Engineer: The target is a YdhG-like domain-containing protein, or possibly one domain of it, with this sequence: MNNEIHNYIQKQKSPQKDICRRLRRLIFKTIPGVKEEMKWGVPVFAGGKFYIGALKKQVNLGFSVKGLAKKEAALFEGGGKLMRHIKIGTLKDIDEKRIVKLLKMVNKKSKCEKNCF

The starting design is a 79-residue minibinder: MASFREFFEEYRRTGRLDKATLRRVAEELGEEADDETLDAILEYLRDNNVEKYFDMSDEDMRQMFLIVFDMGEDLVENR

Structure prediction before any mutation:
């Protein structure tokens, strides 16, 4: 377990703490052996394909949309050309089946291995 | 690419995070951020000990700024 990421999650208030734990576990279940690291105050996964950002009112699960088709990028929130997210406000908002599909799609199709830009 | 290096080198030298340089970083990355969003990002960066990341590669720096700009509007709403 990455100690910095563990500490980041432990600092969060509920429900963000529990949401972060659930999302982190889901990422590892979906992509066994995924690289994780702390970058700019948030956990980052798969060289920048994903991030978990805990905010006061929500948790953002971030996705690199570099190289995705317009229809695929439109599945995500945010206006970015290279990075977007989905917002998760409560544990009940976690749709694991949908998140697994998005994780798999981005992991396979995004051109953000080490060059997310 | 040079602008985010400039941003960090200025911080290392002076202890200040320059908003005009951050705006240029956003422009170079193809991101749009108004002044409120830039101010929220500056506050976030100060709170998260940017010094830990001075030696990262240019690719990692671009990735990190893209993450920060992606969060940016939500940082305003969550202030």
């Amino acid at each position: 377990m990455n100690n910095e990421i563990h500490n980041y999650i432990q600092k969060q208030k509920s429900p963000q703490k529990d949401i972060c734990r659930r999302l982190r576990r889901l990422i590892f279940k979906t992509i066994p052996g995924v690289k994780e690291e702390m970058k700019w105050g948030v956990p980052v996964f798969a060289g920048g394909k994903f991030y978990i950002g805990a905010l006061k009112k929500q948790v953002n699960l971030g996705f690199s949309v570099k190289g995705l088709a317009k229809k695929e990028a439109a599945l995500f929130e945010g206006g970015g050309k290279l990075m977007r997210h989905i917002k998760i406000g409560t544990l009940k908002d976690i749709d694991e089946k949908r998140i697994v599909k998005l994780l798999k799609m981005v992991n396979k199709k995004s051109k953000c291995e080490k060059n997310c830009f | 690419m040079a602008s985010f290096r400039e941003f960090f080198e200025e911080y290392r030298r002076t202890g200040r995070l320059d908003k005009a340089t951050l705006r240029r970083v956003a422009e170079e990355l193809g991101e749009e951020a108004d002044d409120e969003t830039l101010d929220a990002i500056l506050e976030y960066l100060r709170d998260n000990n940017v010094e830990k990341y001075f030696d990262m590669s240019d690719e990692d720096m671009r990735q990190m700024f893209l993450i920060v700009f992606d969060m940016g509007e939500d940082l305003v709403e969550n202030r």

What is the site like?

Analyst: It spans several strands and loops, mixing hydrophobic and polar residues with a number of lysines. Every structure and binding effect we discuss is computed, not measured. Each mutant is made from the best design so far, the template.

Engineer: In binder helix 4, Q63 hydrogen-bonds to the target's G47 backbone and touches its G48 and F117, while L66 rests against target L82 and F117. True or false: Q63->L with L66->S would cost some binding.

Analyst: False; it is predicted to gain binding and becomes the template. L63 keeps target G48, S66 keeps target L82, and binder I67 gains target M83. Several contacts disappear, including hydrogen bonds, so the gain has no clear explanation, and neither replacement can be credited alone.

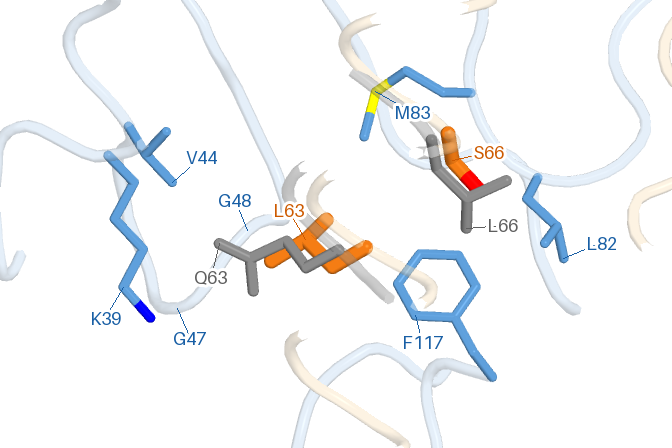
Q63->L and L66->S near target G47, G48, L82 and F117, with old side chains gray, new ones orange and target residues blue. Dashes in these pictures mark polar contacts in a single prediction; only those that persist from model to model count as bonds in the text.

Engineer: Binder F8 in helix 1 and L45 in helix 3 both touch target W40. What happens to binding with F8->N and L45->N?

Analyst: It likely stays put in the prediction, so the template stands. Neither asparagine keeps a steady contact. New contacts elsewhere, including binder M71 against target G53 and L55, may compensate.

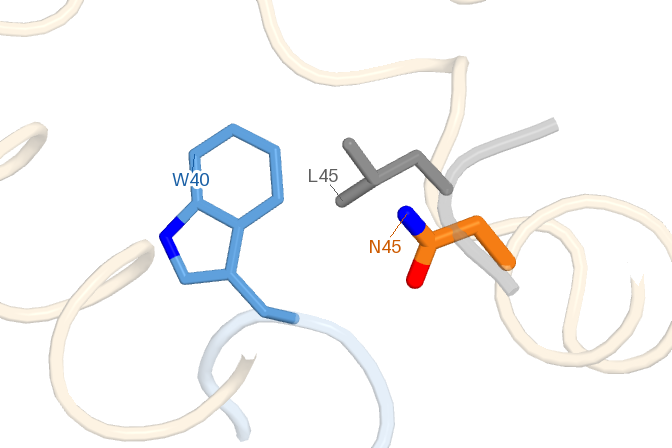
L45->N beside target W40.

Engineer: Binder loop residue E31 grazes target G80 and K81, and I67 in helix 4 sits against target Y51 and M83. If we swap in E31->F and I67->H, does the binder hold on any differently?

Analyst: Yes, its predicted hold is far weaker, and the pair is dropped. F31 has no lasting contact. H67 hydrogen-bonds to target W40 and the G48 backbone amid target V44, Y51 and M83. Burying a polar ring among these hydrophobic groups may cost more than the bonds repay.

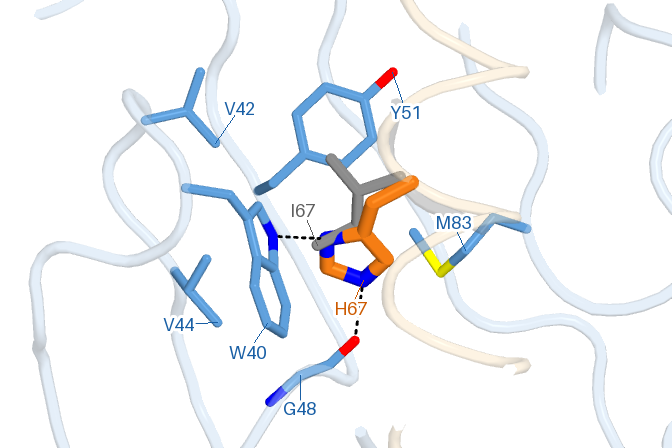
I67->H among target W40, V44, G48, Y51 and M83.

Engineer: Binder D60 in helix 4 forms a salt bridge with target K39. Does D60->E make the association less stable?

Analyst: No, computed stability is about the same, and D60 stays. The longer acid makes the same bridge, which suggests either length serves.

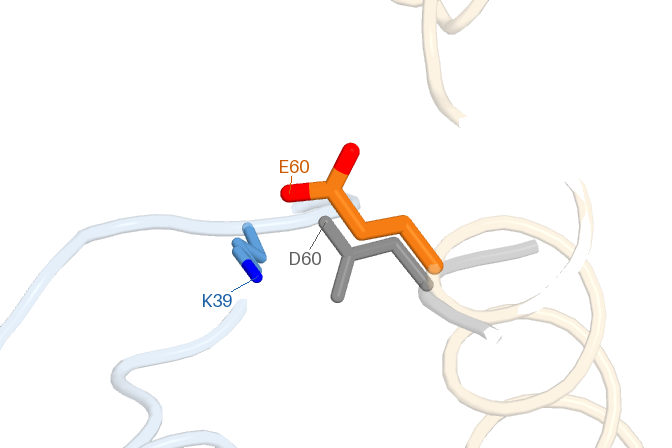
D60->E beside target K39.

Engineer: In binder helix 4, S66 touches target L82, while N78 contacts target L55 and K56 and hydrogen-bonds to the latter's backbone. Does S66->E with N78->H hurt binding?

Analyst: Yes, it hurts predicted binding, so neither is kept. Binder E66 retains target L82 and forms a salt bridge with target K66, but H78 touches only target L55, and binder I67 leaves target M83. Those losses may outweigh the new bridge.

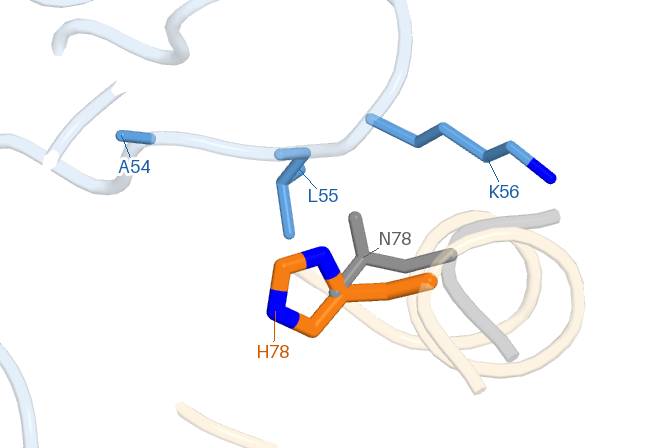
N78->H near target A54, L55 and K56.

Engineer: Binder loop residue Y53 lies against target K39 and W40, hydrogen-bonding to the W40 backbone, and binder N78 still meets target L55 and K56. What does Y53->N with N78->E do to affinity?

Analyst: It raises predicted affinity, making this mutant the template. N53 has no steady contact, while E78 keeps the asparagine's contacts and adds a hydrogen bond from its own backbone to target K56. An acid plausibly suits this lysine-bearing loop, though the two replacements' effects cannot be separated.

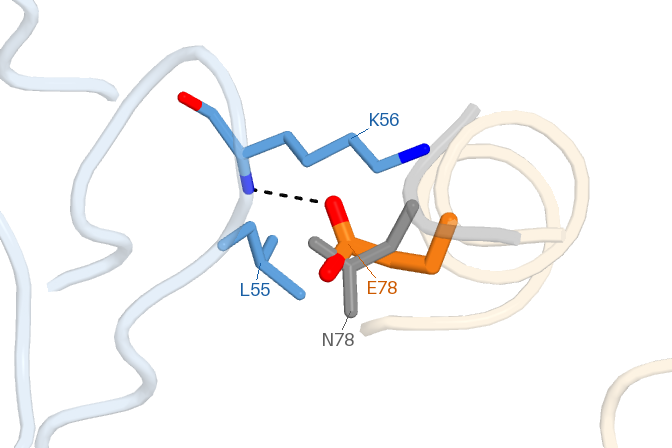
N78->E near target L55 and K56.

Engineer: Binder E31 still only brushes target G80 and K81. True or false: E31->F alone would cost some binding.

Analyst: False; modelled binding is retained, and the template is unchanged. F31 settles against target G80. Its neutrality here points to I67->H as the likely cause of the earlier large loss.

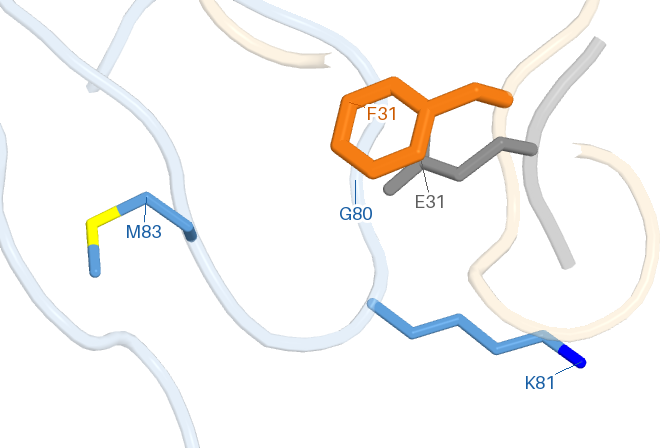
E31->F near target G80, K81 and M83.

Engineer: Binder E77, late in helix 4, makes only glancing contact with target K56 and K57. What happens to binding in the E77->D mutant?

Analyst: It is expected to stay put, so E77 remains. Aspartate is just as peripheral and carries the same charge, which probably explains the tie.

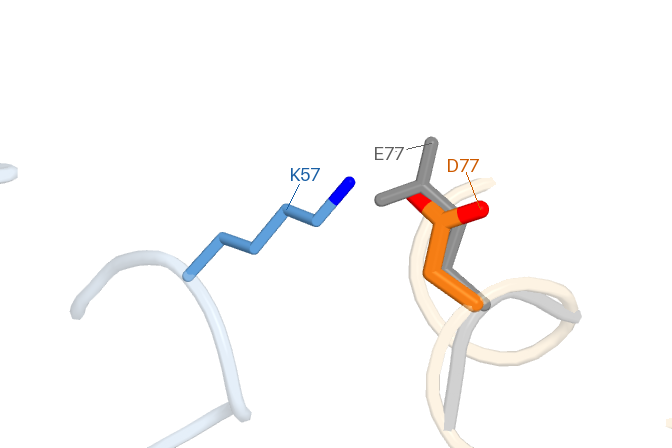
E77->D beside target K57.

Engineer: Binder D70 in helix 4 hydrogen-bonds to target Y51 and H85 and also nestles against target M83 and R84. Binder E31 skims target G80 and K81. With E31->L and D70->G, does the binder hold on differently?

Analyst: Yes, it is predicted to hold far less well, and both are discarded. L31 touches target G80, but G70 scarcely reaches target N60 and H85. Glycine is the likelier culprit, though it is not isolated: it removes both hydrogen bonds and tends to destabilize helices.

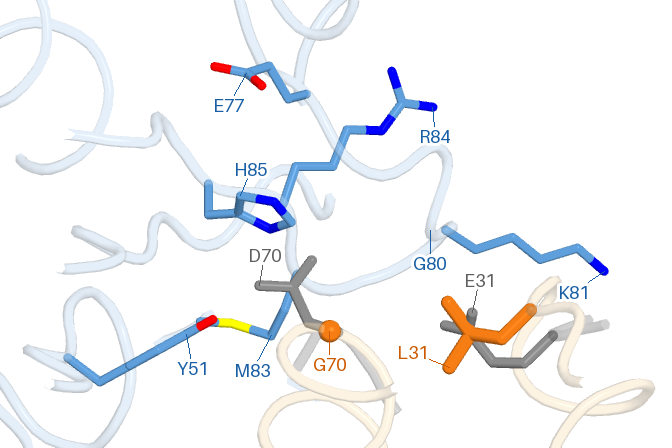
D70->G and E31->L near target Y51, G80, M83, R84 and H85.

Engineer: Binder N49 in helix 3 has no consistent target contact. Does N49->V make the association less stable?

Analyst: No, the modelled association becomes more stable, and V49 joins the template. Valine rests against target W40, probably giving the indole ring a useful nonpolar partner. Contacts also shift elsewhere: binder L29 gains a backbone hydrogen bond with target K81, while binder D74 loses its bond to target N60.

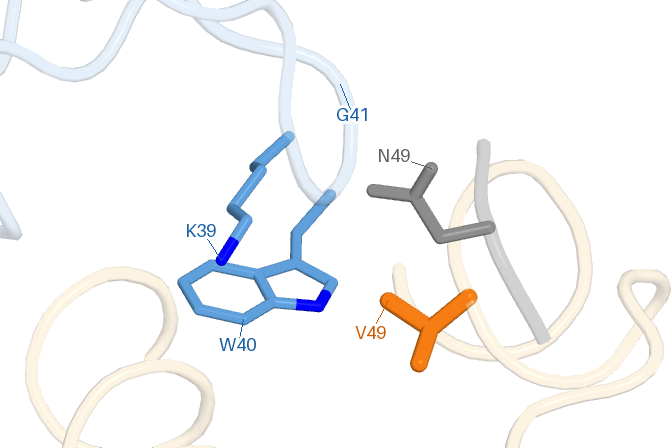
N49->V near target K39, W40 and G41.

Engineer: Binder D60 now touches target W40 as well as pairing with target K39. Does D60->E hurt binding on this template?

Analyst: No, predicted binding is essentially unchanged, and D60 stays. E60 keeps the salt bridge. Both it and binder F54 lose contact with target W40, apparently at little cost.

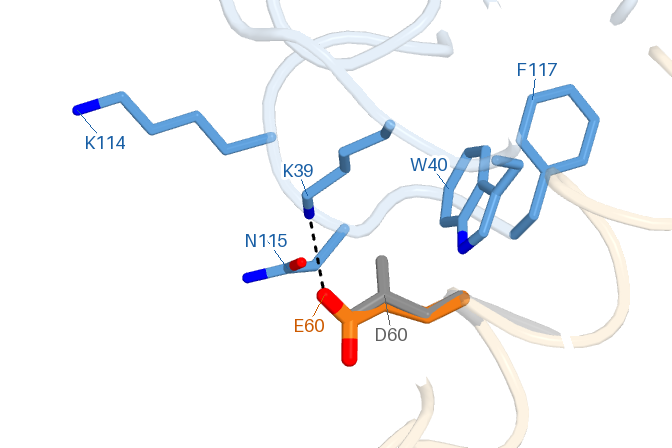
D60->E near target K39, W40, K114, N115 and F117.

Engineer: In binder helix 4, M64 touches target W40, while E78 contacts target L55 and K56 and bonds to the K56 backbone. What does M64->L with E78->W do to affinity?

Analyst: It lowers computed affinity, so the template stands. L64 still touches target W40, but W78 keeps only target L55, and contacts with target G80 and K81 vanish. As with histidine, an aromatic ring at binder position 78 gives up target K56. That may explain both declines, although each involves a second replacement.

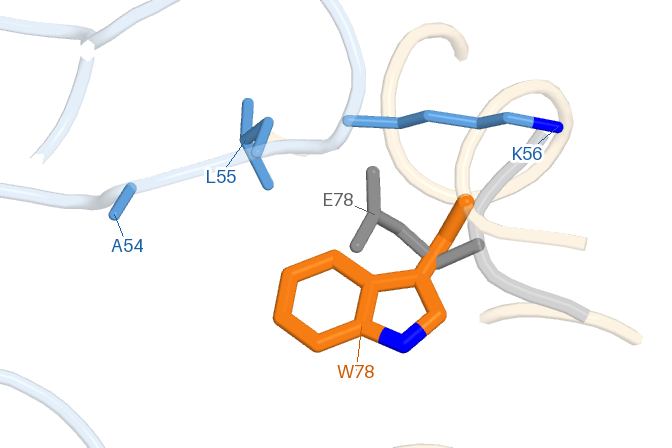
E78->W near target A54, L55 and K56.

Engineer: Binder E77 now has a salt bridge to target K57, and its backbone bonds to target K56. Binder D60 meets target K39 and W40. True or false: D60->E with E77->D would cost some binding.

Analyst: False; binding is predicted to be retained, and neither is adopted. Both acids shed some contacts but keep their salt bridges, so side-chain length seems to matter little.

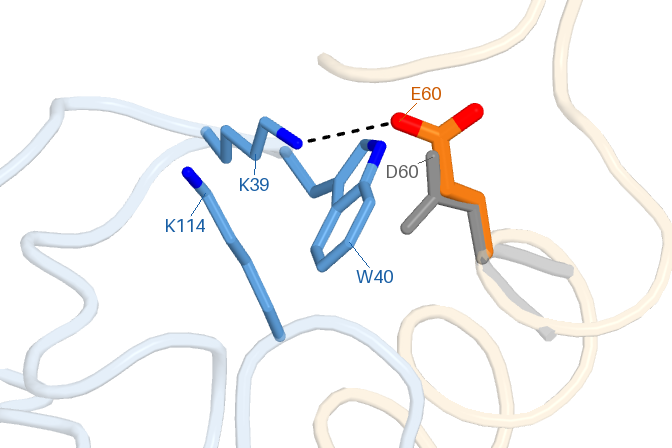
D60->E near target K39, W40 and K114.

Engineer: Binder S3 in helix 1 has no regular target contact, and binder E31 now rests on target G80. What happens to binding with S3->P and E31->F?

Analyst: It likely stays level in the prediction, leaving the template as it is. P3 remains off the interface, and F31 keeps target G80. Binder D60 loses its bridge to target K39, perhaps offset by new hydrogen bonds to target W40 and K81.

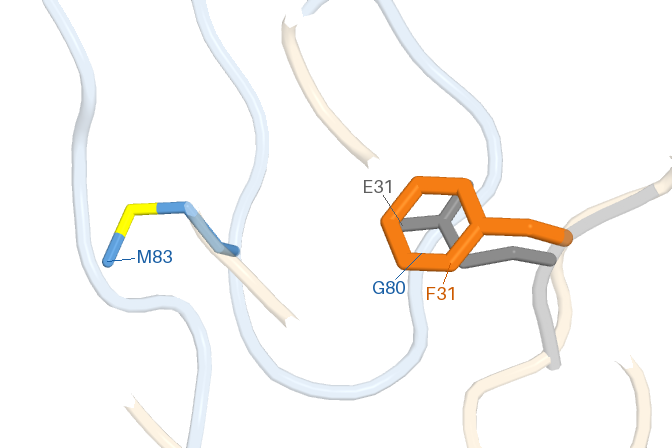
E31->F near target G80 and M83.

Engineer: Binder D74 in helix 4 hydrogen-bonds to target Q58 and forms a salt bridge with target K87. Binder D60 still meets target K39 and W40. If we swap in D60->E and D74->A, does the hold change?

Analyst: Not really; the computed hold is about the same, and neither is carried forward. E60 keeps its bridge, while A74 trades its polar partners for contact with target L55.

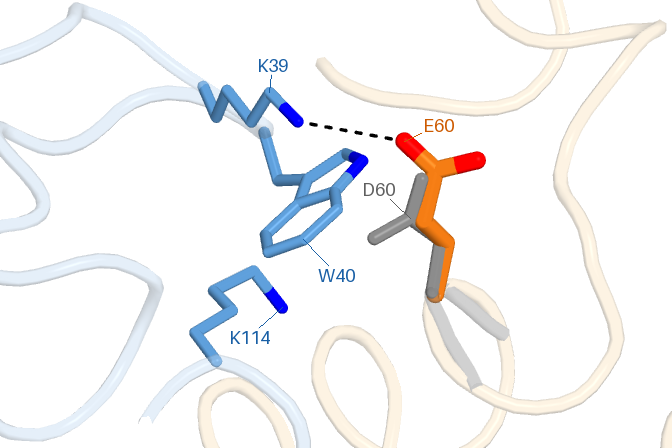
D60->E with target K39, W40 and K114.

Engineer: Does D74->A alone, removing the acid that meets target Q58 and K87, make the association less stable?

Analyst: No, predicted stability is about the same, so D74 remains. Alanine again lies against target L55. That nonpolar contact may compensate, or the polar interactions may be worth little in competition with water.

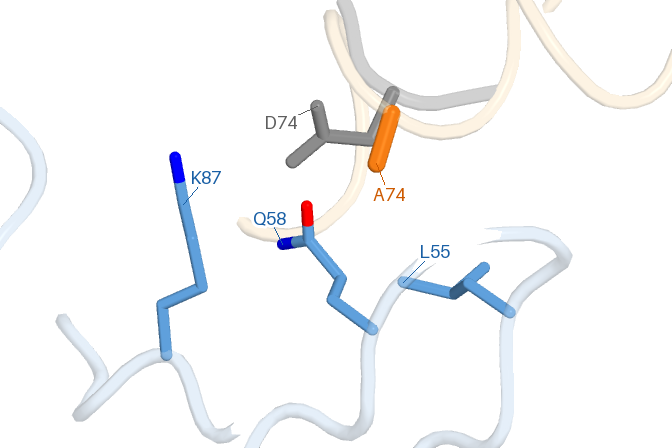
D74->A near target L55, Q58 and K87.

Engineer: Which design is best overall?

Analyst: The template carrying N49->V, Y53->N, Q63->L, L66->S and N78->E. Its interface is confidently modelled, and it is predicted to bind far better than the start: MASFREFFEEYRRTGRLDKATLRRVAEELGEEADDETLDAILEYLRDNVVEKNFDMSDEDMRLMFSIVFDMGEDLVEER

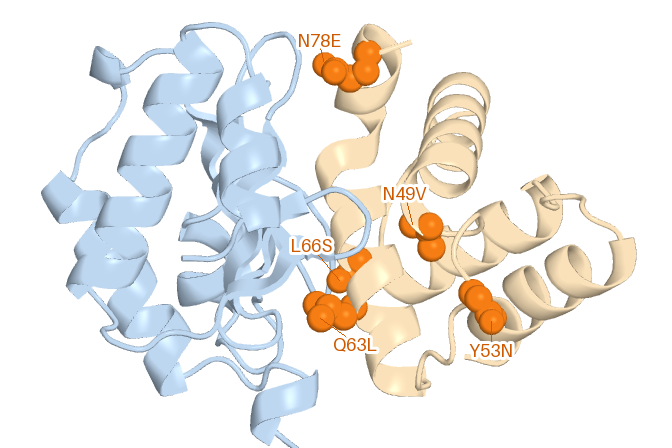
The final complex, with the target pale blue, the binder pale orange and side chains that differ from the start as orange spheres.

Engineer: What does this target want from a binder?

Analyst: The predictions favor nonpolar side chains around target W40, supplied by binder V49, L63, M64 and I67 among others, with binder I67 and M71 also covering target Y51. Helix 4 carries most of the interface. Its favored polar residues are D70, bonding to target Y51 and H85, and E78, bonding to target K56. A small serine suffices at binder position 66.

Either acid serves at binder positions 60 and 77, while position 31 tolerates phenylalanine and position 74 alanine. Judging from paired replacements, the predictions argue against histidine at 67, glycine at 70 and aromatic rings at 78.